The target was the DUF4116 domain-containing protein from Neochlamydia sp. TUME1.

Target sequence: MRLSSKTVRRFIMLLAQHYRIIGKSFLALFKKKGLALQYASEELRNHEEIVLAAVQQDSRALRYASHKLQKDLKPMVRQEQTNL

Starting antibody Fv, with heavy (HC) and light (LC) chains each numbered sequentially: VH: QVQLQQSDAELVKPGASVKISCKASGYTFTKLYTHWAKQKPEQGLEWIGYISLLYDEIKYNEKFKGKATLTADKSSSTAYMQLNSLTSEDSAVYFCKRGTYGHWGQGTTLTVSS VL: DIQMTQSPASLSVSVGETVTITCRASENIDGQLAWYQQKQGKSPQLLVYAASELEDGVPSRFSGSGSGTQYSLKINSLQSEDFGSYYCQHSYDGLLTFGGGTRLEIK

Folding the sequences together gives this model.
Amino acid sequence: MRLSSKTVRRFIMLLAQHYRIIGKSFLALFKKKGLALQYASEELRNHEEIVLAAVQQDSRALRYASHKLQKDLKPMVRQEQTNL
Amino acid sequence: QVQLQQSDAELVKPGASVKISCKASGYTFTKLYTHWAKQKPEQGLEWIGYISLLYDEIKYNEKFKGKATLTADKSSSTAYMQLNSLTSEDSAVYFCKRGTYGHWGQGTTLTVSS
Amino acid sequence: DIQMTQSPASLSVSVGETVTITCRASENIDGQLAWYQQKQGKSPQLLVYAASELEDGVPSRFSGSGSGTQYSLKINSLQSEDFGSYYCQHSYDGLLTFGGGTRLEIK
């Protein structure tokens, strides 16, 4: 059984639209409540855009990110004091 | 080292516009919000808004909608704030800052004099 | 929006004294509060984030506390370099709001 090119394109568009809507919902959640990251799946806690949204809302959220992202993002989200 | 280098002080007449720059170095400029704040003499800090290239998003404090326009240039790692229809009420020091708690620029003094 | 009320507006004290500065939010901000020090003619510098977390390099005589709507910055054994202005900032709603500031002057 062979699917038409129109059917395949429609299927890909529906998947892309669905994925975008779900992604927007997660992003919006963490922009409002960064500490909600502690309840997120391991996949979401390793998702850089999600983690950055959470941490910029509440810097304490960084400790719930994956270990990789904790190391990668810590220098970017903290200010270092000058000891003059 | 993280640095936010702002453009020089401006002295302008009422009704003019100015564009203040904030050049970022020492971090991935596109991944963090750039916030802007206003500080009038003997007054506190007032948040103007932020721009995010990562999320393609700009947010303004309602008080500054129409007064301030935020833009950014990814290739030069520079954020900009344009202030329009200047009055003496706009005389202040303006700061850019990285992220929620992050580094601040050195400030740009704007003087609007008749 | 969430209002911030910072007090006192100014304070005249001597070196060696202990100072407490307070910020009250109009709504619960769940510990999403920072404290900044600003010397005259300089940009603000972070002292405390997340209500009570001391930023690296800040002297231990500074401490932050509070929860809900009430937050404080305490400076023990004030030093000459501690004079200047202090501001709180919340970020609870993803937007920033600053307190009105406290000018700390030498008596």

All structures and effects on binding described here came from computation, not experiment.

## Variant 1: HC T100P

The predicted effect of HC T100P on binding was neutral, so the starting design remained the parent. In CDR-H3, threonine had hydrogen-bonded to the backbone of target Q56. Proline lacks a hydroxyl and packed against that residue instead, apparently an even trade.

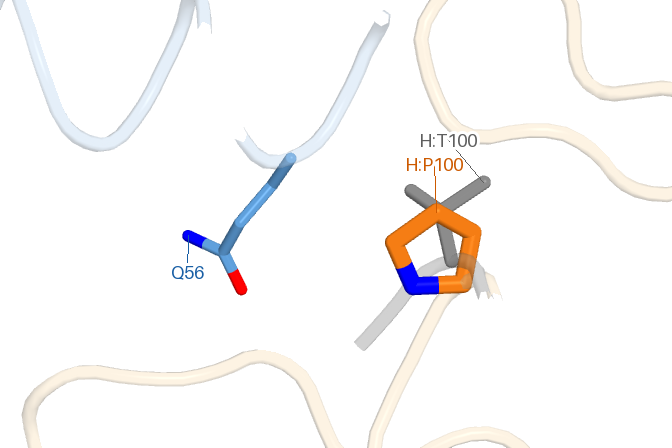
HC T100P beside target Q56, with the old side chain in gray, the new one in orange and target residues in blue. In every panel, a dashed line is a polar contact in that particular model; the text goes by what most predictions agree on, which may be fewer bonds.

## Variant 2: LC Q32Y

The LC Q32Y variant was predicted to associate about as readily as the parent and was not kept. In CDR-L1, tyrosine replaced a hydrogen bond to target Q57 with packing and still lay against target D58. Nearby, LC E53 gained contact with target R60, while LC D30 lost its bond to that arginine and HC Y101 left target S59.

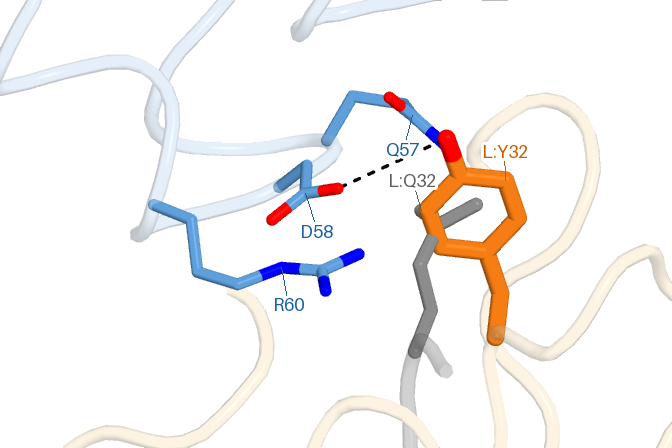
HC-paired light-chain mutation Q32Y with target Q57, D58 and R60.

## Variant 3: HC Y101H

With HC Y101H, the binder outperformed the parent in the model and replaced it. The CDR-H3 tyrosine had packed against target S59, whereas histidine only grazed target S59 and Q79. HC K31 also lost contact with target L52. A smaller ring may have fitted more easily, but the contacts did not explain the gain.

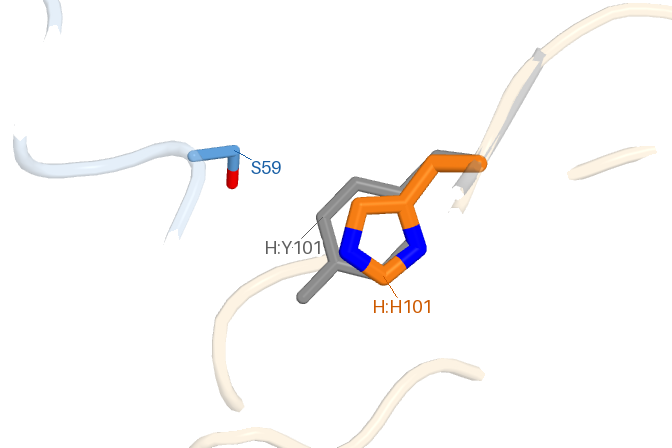
HC Y101H near target S59.

## Variant 4: HC Y33F/Y55F

When the binder took on HC Y33F/Y55F, its predicted engagement was severely impaired, and both mutations were dropped. In CDR-H2, HC Y55 had hydrogen-bonded to the backbone of target E49 and A53. Phenylalanine, lacking the hydroxyl, lost those bonds and the packing on target K31 and E49, retaining only target L27 and A53. In CDR-H1, HC F33 still touched target Q56 but lost its main-chain bond to it. Either loss could have contributed.

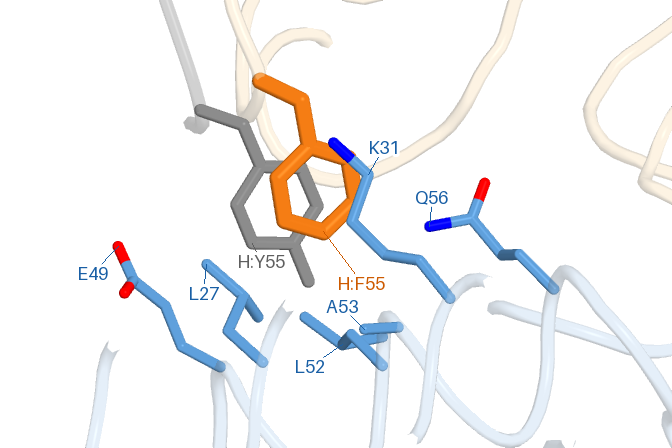
HC Y55F among target L27, K31, E49, L52, A53 and Q56.

## Variant 5: HC Y33R/R98V

HC Y33R/R98V pushed predicted binding downward and was set aside. HC R33 preserved the tyrosine's contacts with target Q56. In CDR-H3, HC R98 had packed on target M76 and bonded to the backbone of target M76 and R78, while the short, nonpolar valine scarcely reached M76. Those lost bonds were a plausible cause, although the two mutations were not separated.

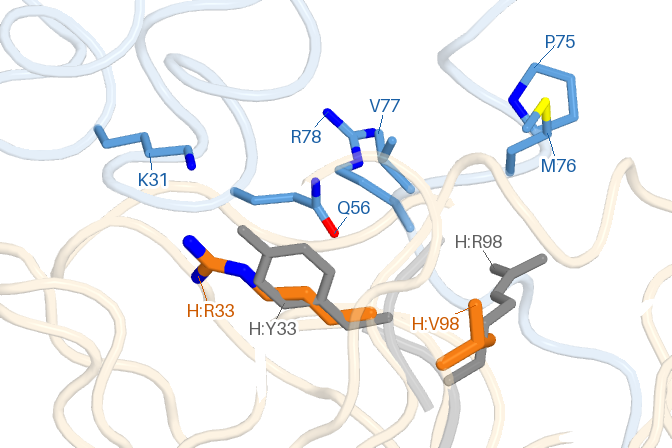
HC Y33R/R98V with target K31, Q56, P75, M76, V77 and R78.

## Variant 6: HC L54V

The predicted effect of HC L54V was a large reduction in binding, and the parent stood. This CDR-H2 leucine had packed against target E49. Valine is shorter and branches closer to the backbone, so it may have fitted poorly, but the complex could not be modelled reliably enough to tell.

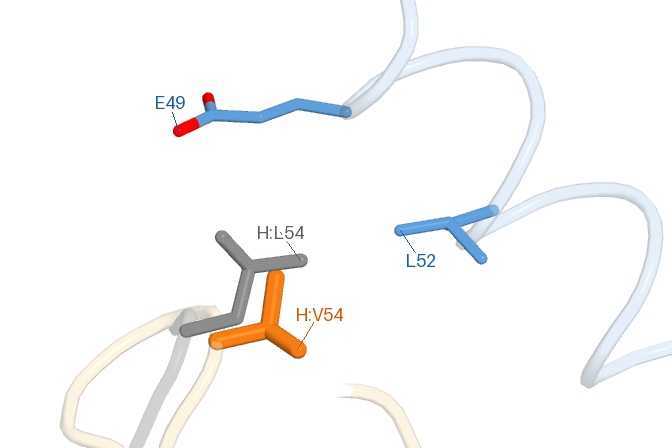
HC L54V near target E49 and L52.

## Variant 7: HC Y33S

The HC Y33S variant was predicted to associate far less readily than the parent and was discarded. Serine could in principle have kept the main-chain bond to target Q56, but it offered little surface to replace the tyrosine's packing. No dependable binding arrangement emerged, leaving that explanation tentative.

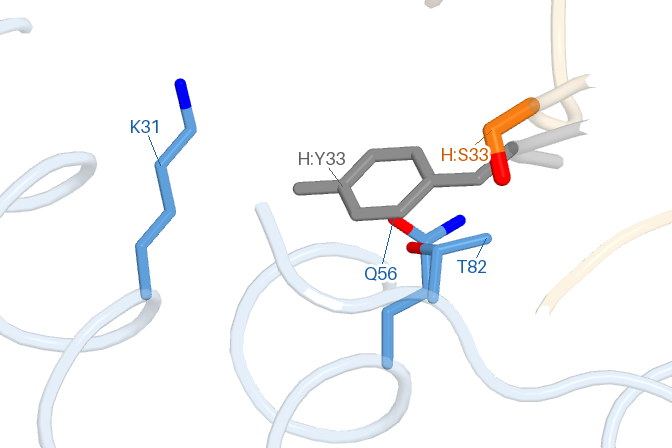
HC Y33S with target K31, Q56 and T82.

## Variant 8: HC T100F/LC E55V

Carrying HC T100F/LC E55V, the binder surpassed the parent in predicted binding and became the new parent. Phenylalanine gave up threonine's hydrogen bond and packed against target V55, Q56, M76 and V77, a largely hydrophobic patch suited to a nonpolar ring. In CDR-L2, valine lost glutamate's bonds to the backbone of target Q79 and E80 and made no lasting contact. LC Y92 and D93 also met target K32. The new hydrophobic packing probably helped, though neither mutation was tested alone.

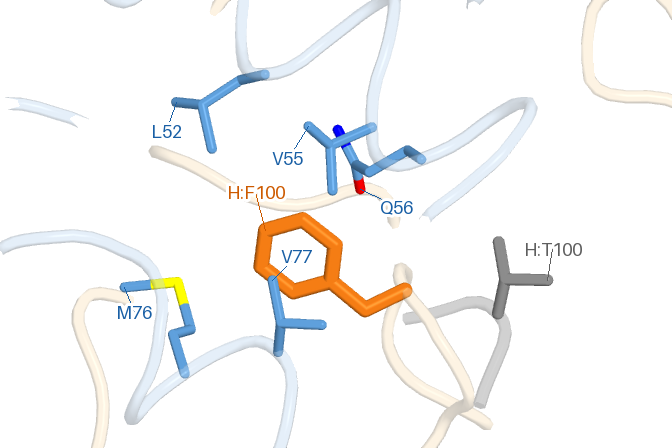
HC T100F among target L52, V55, Q56, M76 and V77.

## Variant 9: HC L54S/G102E

Once the binder took on HC L54S/G102E, its modelled engagement weakened sharply, so neither mutation was retained. Serine all but lost leucine's contact with target E49. In CDR-H3, where glycine had made no stable contact, glutamate packed on target Q79 and E80 and bonded to the E80 backbone. However, LC D56 now lay close to the likewise negative target E80. Both charge repulsion and lost packing may have mattered.

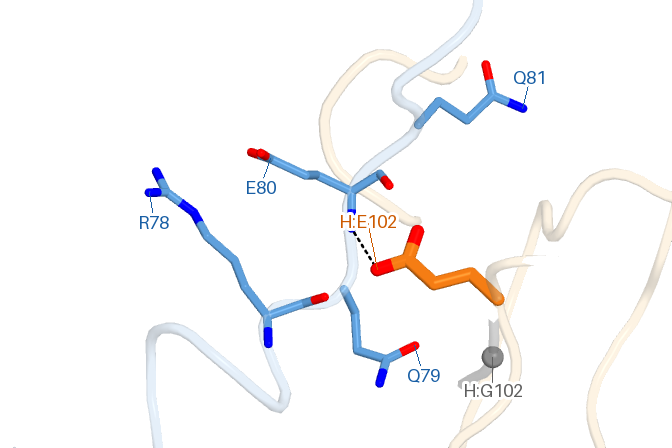
HC G102E beside target R78, Q79, E80 and Q81.

## Variant 10: HC R98M/G102E

HC R98M/G102E lowered predicted binding and was not carried forward. Methionine could not reproduce arginine's hydrogen bond to the backbone of target M76, while HC E102 bonded to target Q79 through its main chain. HC L32 also lost its packing on target M76, and LC D30 its salt bridge to target K33. As in variant 5, removing the arginine accompanied a decline, but a second mutation clouded the cause.

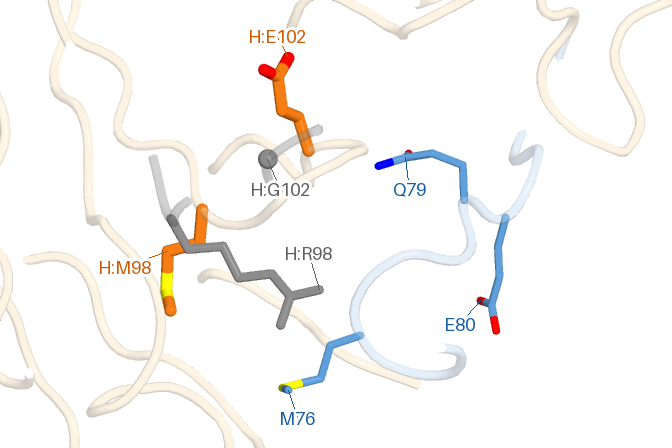
HC R98M/G102E with target M76, Q79 and E80.

## Variant 11: HC G99S

The computed effect of HC G99S on binding was an improvement, and it joined the parent. The CDR-H3 glycine had only brushed target Q56, whereas serine packed against it and formed a hydrogen bond. This small polar addition probably suited the glutamine's amide. Elsewhere, HC G102 and H103 gained contacts with target T82 and E80, respectively, while the light chain's packing on target K32 was lost.

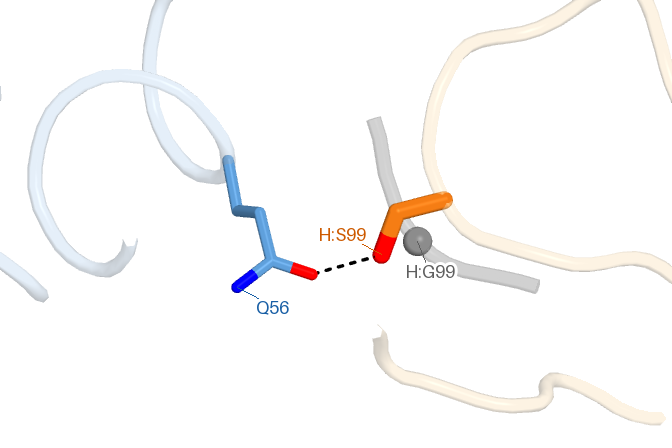
HC G99S beside target Q56.

## Variant 12: HC Y33F

The HC Y33F variant was expected to associate less readily than the parent, so tyrosine stayed. Phenylalanine kept both the packing and the main-chain bond to target Q56, although a salt bridge between LC D56 and target R78 disappeared. The local contacts did not reveal why the hydroxyl mattered. The result did suggest that HC Y55F was not solely responsible for the decline in variant 4.

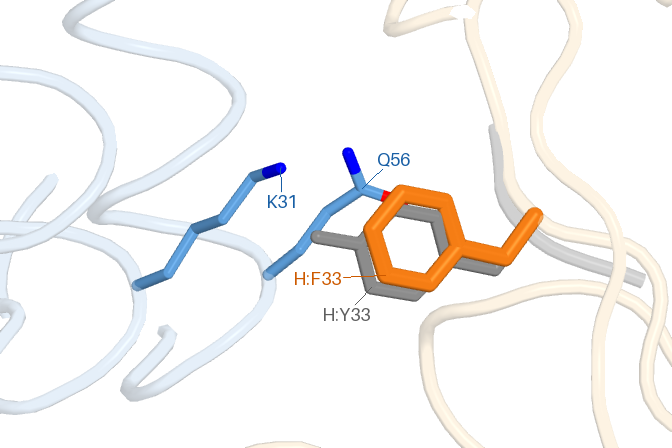
HC Y33F with target K31 and Q56.

## Variant 13: LC D30Y

With LC D30Y, the binder was predicted to perform like the parent, which was retained. The CDR-L1 aspartate had formed a salt bridge with target R60 but also sat near the negative target D58. Neutral tyrosine removed attraction and repulsion together, perhaps cancelling the effects, and kept the main-chain bond to target R60.

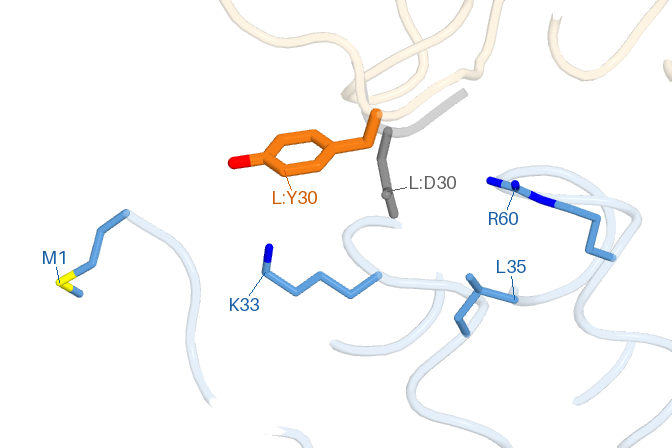
LC D30Y with target M1, K33, L35 and R60.

## Variant 14: HC F100L/LC Q32G

When the binder took on HC F100L/LC Q32G, its predicted engagement was enhanced, making it the new parent. Leucine held onto target V55, Q56 and V77, regained target M76 and bonded through its main chain to target Q79. Glycine surrendered glutamine's hydrogen bond to target Q57 and its packing on target D58. The more flexible leucine may have fitted the hydrophobic patch better, but the gain could be credited only to the pair.

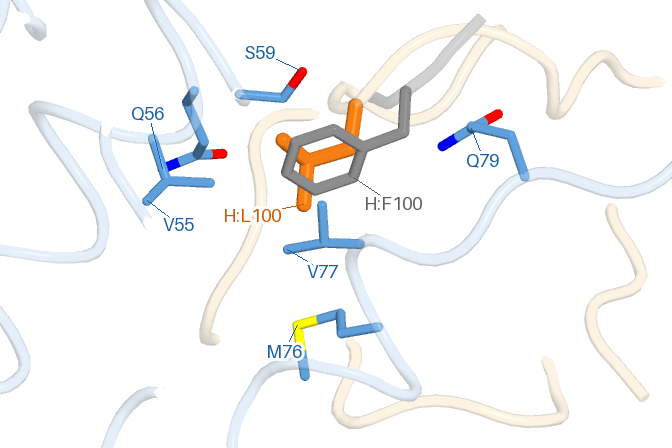
HC F100L among target V55, Q56, S59, M76, V77 and Q79.

## Variant 15: HC L32N/LC E27D

HC L32N/LC E27D drove predicted binding steeply downward and was rejected. In CDR-H1, leucine had packed against target Q56 and M76, whereas LC E27 in CDR-L1 had no persistent contact. Placing polar asparagine beside the methionine was therefore the likelier cause, though the mutations were untested separately and the modelled complex was unreliable.

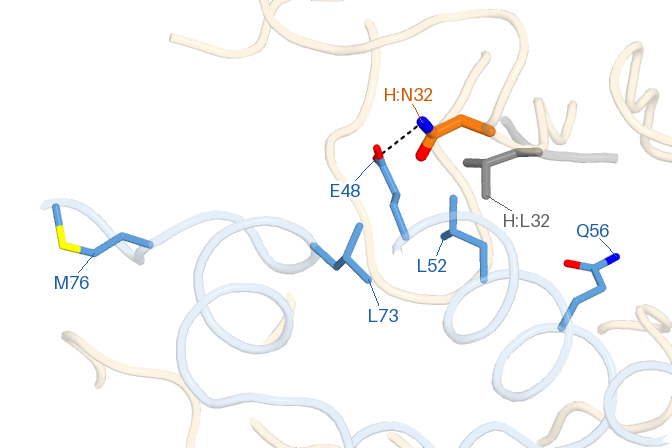
HC L32N with target E48, L52, Q56, L73 and M76.

## The resulting design

Variant 14 was the best overall, with far better predicted binding than the start and a confidently modelled interface. It carried HC G99S/T100L/Y101H and LC Q32G/E55V.

Final sequence: VH: QVQLQQSDAELVKPGASVKISCKASGYTFTKLYTHWAKQKPEQGLEWIGYISLLYDEIKYNEKFKGKATLTADKSSSTAYMQLNSLTSEDSAVYFCKRSLHGHWGQGTTLTVSS VL: DIQMTQSPASLSVSVGETVTITCRASENIDGGLAWYQQKQGKSPQLLVYAASELVDGVPSRFSGSGSGTQYSLKINSLQSEDFGSYYCQHSYDGLLTFGGGTRLEIK

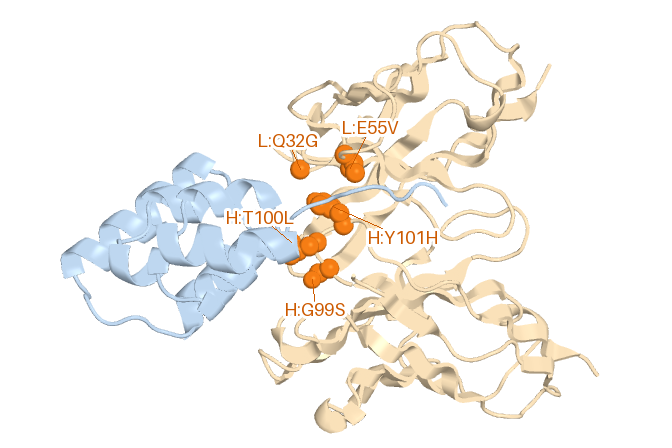
The final complex, with the target in pale blue, the binder in pale orange and side chains that differ from the start as orange spheres.

The predictions favored a binder that surrounded target Q56 and covered the hydrophobic patch of target V55, M76 and V77. That meant tyrosine at HC 33, a small hydrogen-bonding serine at HC 99, and nonpolar side chains at HC 32 and 100, with leucine at both in the best design. Histidine was preferred to tyrosine at HC 101.

Around this core, the favored design kept leucine at HC 54 against target E49 and L52, and tyrosine at HC 55 and arginine at HC 98 to bond with the target backbone. HC K31 and E57 supplied opposite charges to target E48 and K31, respectively. LC 30 and 32 were more tolerant.

The predictions argued against replacing HC Y33 or shortening HC L54. On the weaker evidence of paired mutations, they also disfavored removing the hydrogen-bonding groups of HC Y55 or R98, making HC 32 polar, and placing glutamate at HC 102 near target E80.